The starting design is a nanobody modelled against an HMA domain-containing protein from Bacteroidota. Residues are numbered sequentially along each chain, without an antibody numbering scheme.

Target: MKKLIIASVFLFAFQLNTKCQDTPKGTEKIEIKTSAVCGMCKERLEKEIGFTKGVRKATLNKDTKVFTIYYNPKKTNTEILKQKIAKTGYDADDVKADEKAHDKLPDCCKKGVESHD

Starting nanobody: QVQLVESGGGLVQAGGSLRLSCAASGFTLGPAIVYWYRQAPGKEREWVAAIQVLQGITEYADSVKGRFTISRDNAKNTVYLQMNSLKPEDTAVYYCYVEDDEDYWGQGTQVTVSA

Backbone model:
């Protein structure tokens, strides 16, 4: 019950956030909570997502684990972006990391094993 | 009005260097990803290098890593491909491809590397 209510509010909040004044015409913004834990995660994800078709800027805050992505909605969408994060081996909001990709990450990048610098 | 102009190709001896330019007018490269591709006679077009212009993040094909450097000059709205230690196998037409609101290919510039 509470999770469904939170999800509904989150969807509205995402919609409102994409209407922020800092997004140029033809660009949308999304913030995705990830399972990233270290600087290597930041570099890996920023490179992988930054070269995804339609992505204009991709910045991962390793402290909050929030991946902020500016993208062209004519070229990609939020589901494609979340799936690509998952295929790289990291959770992306409610999309779970691909297990094979996660297992191939360096040990310091694995979810739940070590949460340290 | 929208233009994507490649330049800097030419004939060079093996071991030499060339710098290619991809200059945009009528739109800004800042939000774009710029790719260099090349196509040798009788071969499929292959990716060479890419730059996410806004953040400056770069990536290279294995065949050119350590020899080629992609860079940008946002003030000139231009992306460069510095090609060092050129080999005859690098002979191709080099294309600039811009991914933004519109997908746009340059006309290509010939690079010929003699033995």
């Amino acid at each position: 019950m509470k999770k469904l209510i939170i999800a509904s509010v989150f969807l509205f909040a995402f919609q409102l956030n994409t209407k922020c004044q800092d997004t140029p015409k033809g660009t949308e913004k999304i913030e995705i909570k990830t399972s990233a834990v270290c600087g290597m995660c930041k570099e890996r994800l920023e490179k992988e997502i930054g070269f995804t078709k339609g992505v204009r800027k991709a910045t991962l805050n390793k402290d909050t684990k929030v991946f902020t992505i500016y993208y062209n909605p004519k070229k990609t969408n939020t589901e494609i972006l979340k799936q690509k994060i998952a295929k790289t081996g990291y959770d992306a909001d409610d999309v779970k990391a691909d297990e094979k990709a996660h297992d191939k990450l360096p040990d310091c990048c694995k979810k739940g094993v070590e949460s340290h610098d | 009005q929208v233009q994507l102009v490649e330049s800097g190709g030419g004939l060079v001896q093996a071991g030499g260097s060339l710098r290619l330019s991809c200059a945009a007018s009528g739109f800004t490269l800042g939000p774009a990803i710029v790719y260099w591709y090349r196509q040798a006679p009788g071969k499929e077009r292959e990716w060479v290098a890419a730059i996410q212009v806004l953040q400056g993040i770069t990536e290279y094909a294995d065949s050119v890593k350590g020899r080629f450097t992609i860079s940008r000059d946002n003030a000139k709205n231009t992306v460069y491909l510095q090609m060092n230690s050129l080999k005859p196998e690098d002979t191709a037409v080099y294309y600039c491809y811009v991914e933004d609101d519109e997908d746009y290919w340059g006309q290509g510039t010939q690079v010929t590397v003699s033995a």

The binder's I33 in CDR1 and A50, Q52, I57 and E59 in CDR2 gather around the target's helical F51, while L54 and Q55 lie along the strand at target K57. In CDR3, D100 and D101 form salt bridges with target R56, and D103 forms one with target K75. All structures and outcomes here are computed, not measured. Each round is compared with the parent, the best design so far.

## Round 1: I33N, A50M, D100N

This variant has lower predicted affinity than the parent. It alters two nonpolar contacts with target F51 and removes a charge paired with target R56. No reliable pose emerges, and the three effects cannot be separated.

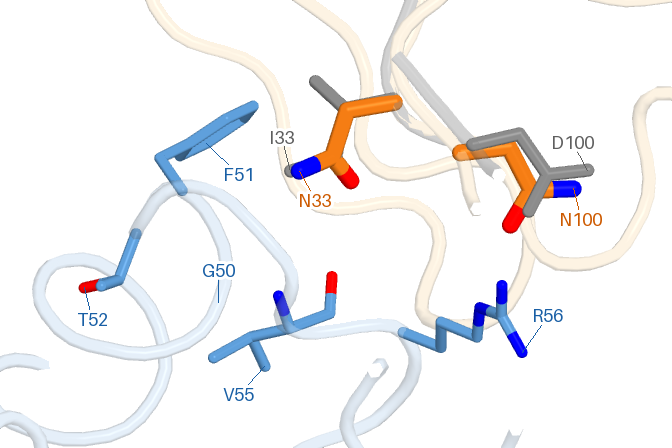
D100N and I33N overlaid on the parent's pose near target F51 and R56, with old side chains gray, new ones orange and target residues blue. In every panel, a dashed line is a polar contact in that particular model; a bond that most other predictions lack is treated as absent in the text.

## Round 2: I57V

Grafting I57V onto the parent loosens its predicted grip. Isoleucine touches target E46, K47 and F51, whereas the valine variant cannot be placed with confidence. One methyl group less may leave it short of the helix.

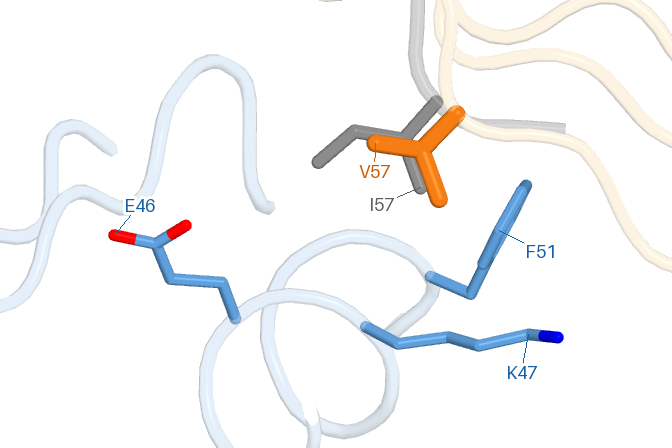
I57V beside target E46, K47 and F51.

## Round 3: Q52K

The computed outcome of Q52K is negative for binding. Glutamine rests on target F51 and hydrogen-bonds to the backbone of R56. Lysine leaves the pose uncertain, perhaps because it brings positive charge near target R56 and K57.

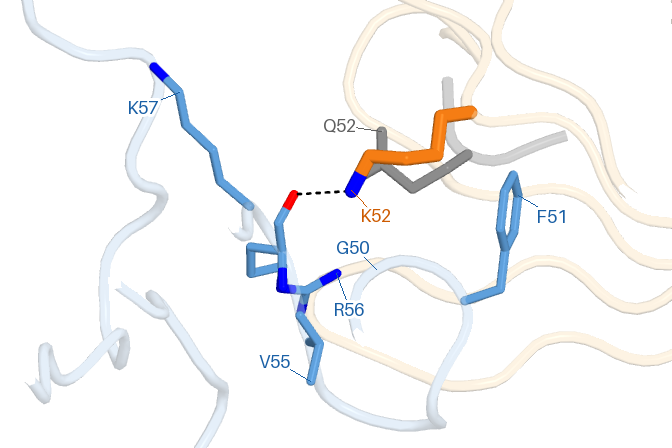
Q52K near target F51, R56 and K57.

## Round 4: D100L

Predicted binding under D100L is improved. The salt bridge to target R56 goes, and the leucine's backbone hydrogen-bonds to R56 and K75. Binder P31 loses touch with R56, but binder E99 gains salt bridges to both basic residues and a hydrogen bond to the backbone of target G54. The benefit probably comes from this rearranged CDR3 network. D100L is carried forward.

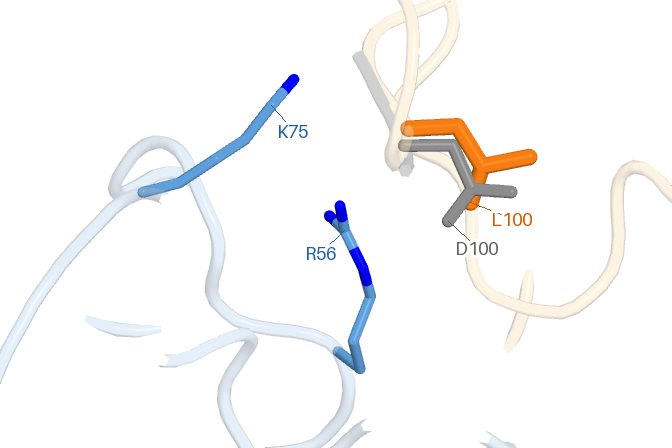
D100L with target R56 and K75.

## Round 5: I33Q

Variant I33Q has much higher predicted affinity. Isoleucine only packs against target F51; glutamine keeps that contact and adds hydrogen bonds to the backbone of target G50, T52 and V55. Its methylenes can lie against the ring while its amide reaches main-chain groups where the helix ends, which plausibly explains the gain. I33Q joins the parent.

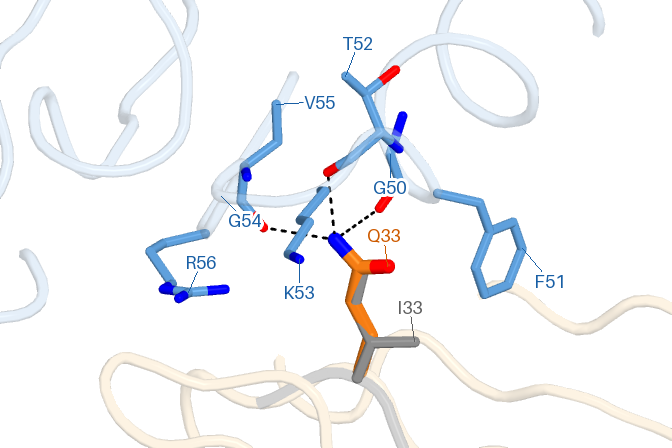
I33Q beside the target segment from G50 to R56.

## Round 6: A50Q

Grafting A50Q onto the parent greatly loosens its predicted grip. Alanine sits against target F51, and glutamine yields no dependable pose. There may be room here for little more than a methyl group.

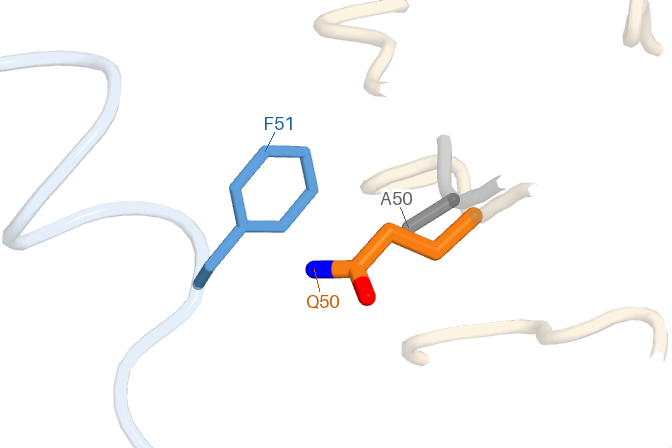
A50Q next to target F51.

## Round 7: D101Q

The computed outcome of D101Q is strongly negative for binding. Aspartate pairs with target R56 and hydrogen-bonds to target N72. With the longer, neutral glutamine the placement becomes doubtful, suggesting that a short acid suits this spot.

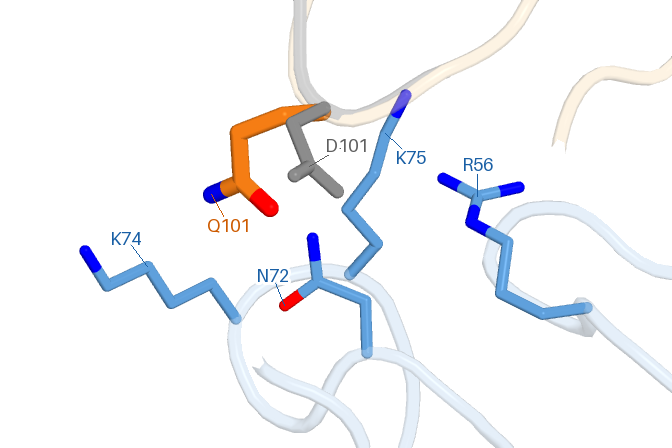
D101Q overlaid on the parent's pose near target R56, N72 and K75.

## Round 8: D103L

Predicted binding under D103L is severely impaired. Leucine cannot replace aspartate's salt bridge to target K75, and no credible complex results. Unlike the charge at position 100, this one appears to be needed.

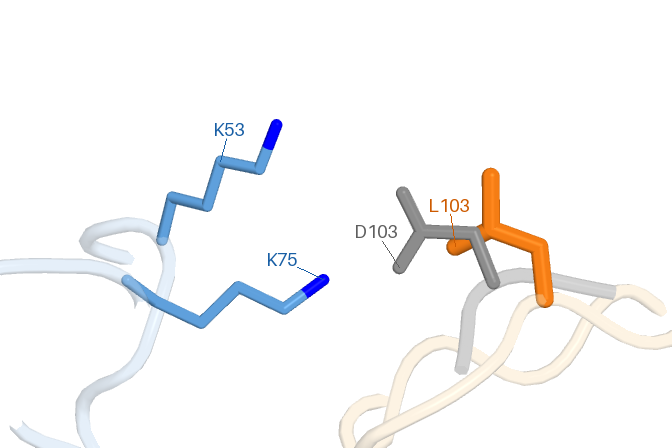
D103L near target K53 and K75.

## Round 9: A50T, Q52Y, L100F

This variant has much lower predicted affinity and no settled pose. In the parent, binder A50 and Q52 touch target F51, and L100 by now packs against target R56. All three replacements are bulkier, so crowding is plausible, though none can be singled out.

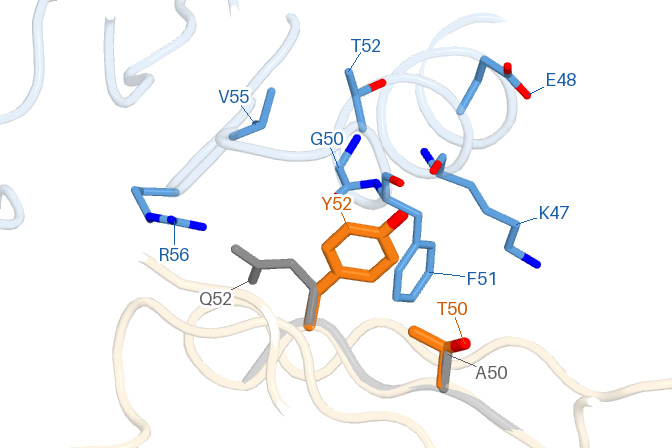
Q52Y and A50T overlaid on the parent's pose around target G50, F51 and R56.

## Round 10: Q52D

Grafting Q52D onto the parent sharply weakens its predicted grip, leaving the pose unresolved. Glutamine contacts target G50, F51 and the backbone of R56, and aspartate lacks its hydrogen-bond donor. Since lysine also fares badly, the site seems to prefer a neutral side chain.

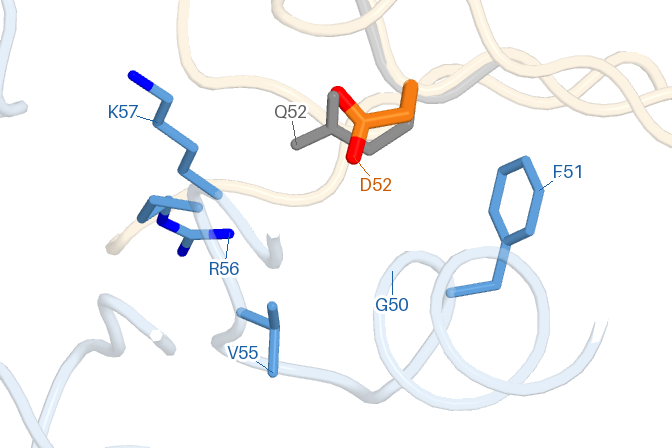
Q52D overlaid on the parent's pose near target G50, F51 and R56.

## Round 11: P31Q

The computed outcome of P31Q is about flat for binding. Proline in the current parent touches target P24, and glutamine does likewise. Binder D101 loses its salt bridge to target R56 at little apparent cost, so that bridge alone may not explain round 7. The parent keeps P31.

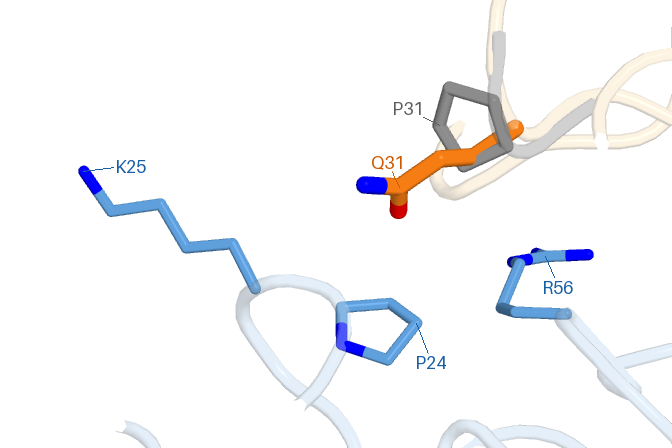
P31Q near target P24, K25 and R56.

## Round 12: I57S, L100G, D103E

Predicted binding under these substitutions is badly impaired, with no trustworthy pose. Serine shrinks a contact with the target helix, glycine removes the side chain lying on target R56, and glutamate lengthens the acid facing target K75. Any of them could contribute.

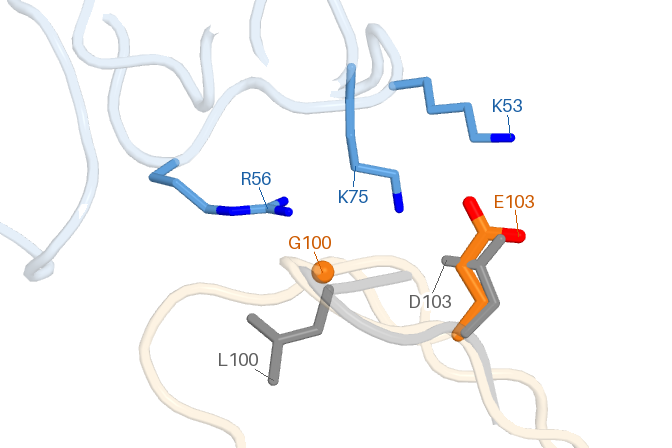
L100G and D103E overlaid on the parent's pose near target R56 and K75.

## Round 13: A50V, T58I, D103Y

This variant has much lower predicted affinity and cannot be positioned reliably. Binder T58 only grazes target K47 and F51. The other substitutions add bulk against F51 and remove the acid paired with target K75, echoing rounds 6 and 8 without isolating a cause.

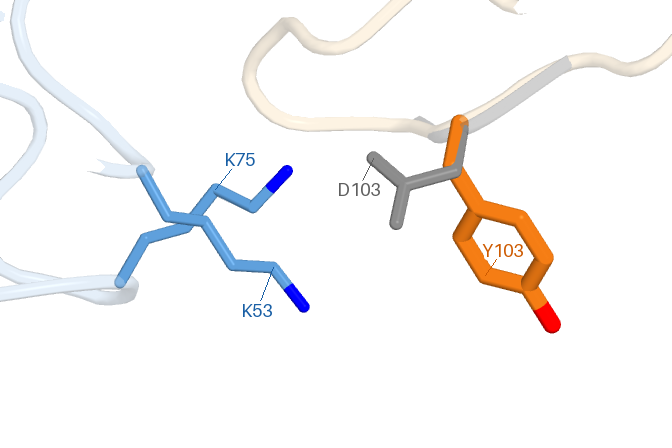
D103Y overlaid on the parent's pose near target K53 and K75.

## Round 14: L100M

Grafting L100M onto the parent leaves its predicted grip about unchanged. Methionine loses leucine's packing against target R56 but retains the backbone hydrogen bonds to R56 and K75, which suggests that those matter more. The parent keeps L100.

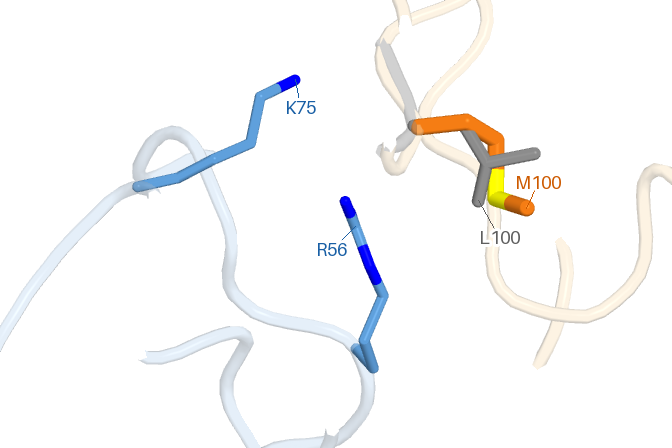
L100M with target R56 and K75.

## Round 15: Q52N, Q55M, E59D

The computed outcome of these substitutions is positive for binding. N52 stays on target F51, its neutral amide bonding to the backbone of G50 where glutamine bonded to that of R56. M55 gives up hydrogen bonds to target A58 and T59, but its flexible nonpolar chain packs against E46 and G50 as well as K57 and A58.

D59 keeps glutamate's contacts with target K47 and F51 and adds a salt bridge to K47. Binder I57 shifts from target E46 and K47 toward G50. The credit cannot be divided, and all three substitutions are carried forward.

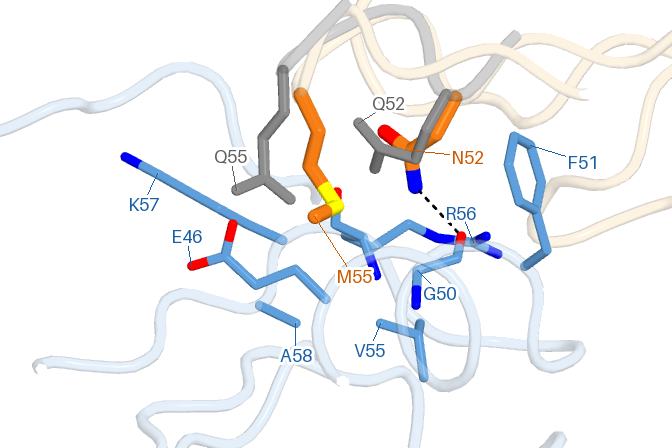
Q55M and Q52N among target E46, G50, F51, K57 and A58.

## Round 16: D59N

Predicted binding under D59N is roughly preserved. Asparagine still packs against target K47 and F51 but forms no salt bridge, so that bridge is unlikely to be the main source of the previous gain. The parent keeps D59.

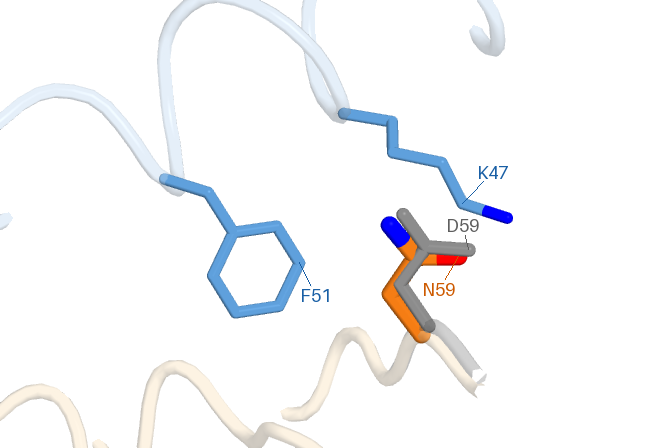
D59N beside target K47 and F51.

## The resulting design

The best design comes from round 15 and carries I33Q, Q52N, Q55M, E59D and D100L. Its interface is modelled with confidence, and its predicted binding is far better than that of the starting design.

Final nanobody: QVQLVESGGGLVQAGGSLRLSCAASGFTLGPAQVYWYRQAPGKEREWVAAINVLMGITDYADSVKGRFTISRDNAKNTVYLQMNSLKPEDTAVYYCYVELDEDYWGQGTQVTVSA

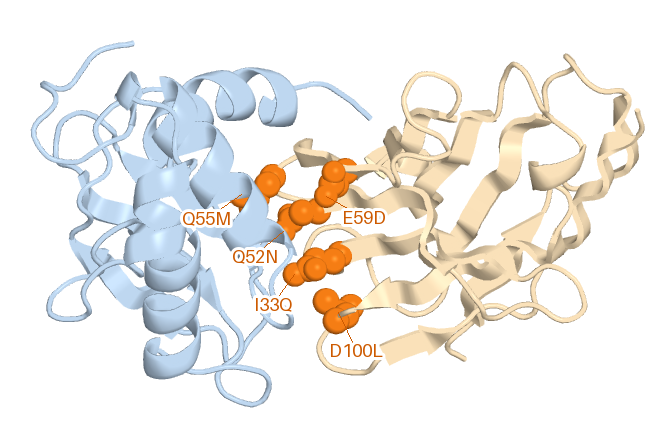
The final complex, with the target pale blue, the binder pale orange and side chains that differ from the start as orange spheres.

The predictions favor a close fit around target F51, with hydrogen bonds to the nearby backbone. On the binder, that means glutamine at 33, the clearest single gain, together with a small alanine at 50, a neutral amide at 52 and isoleucine at 57. Methionine at 55 belongs to a favorable combination, while 31 and 59 tolerate some change.

Facing target R56 and K75, the predictions favor acids at binder positions 99, 101 and 103, with leucine or methionine at 100 and its backbone available for hydrogen bonds. They argue against bulk at 50, either charge at 52, a shorter side chain at 57 and removal of the acid at 101 or 103.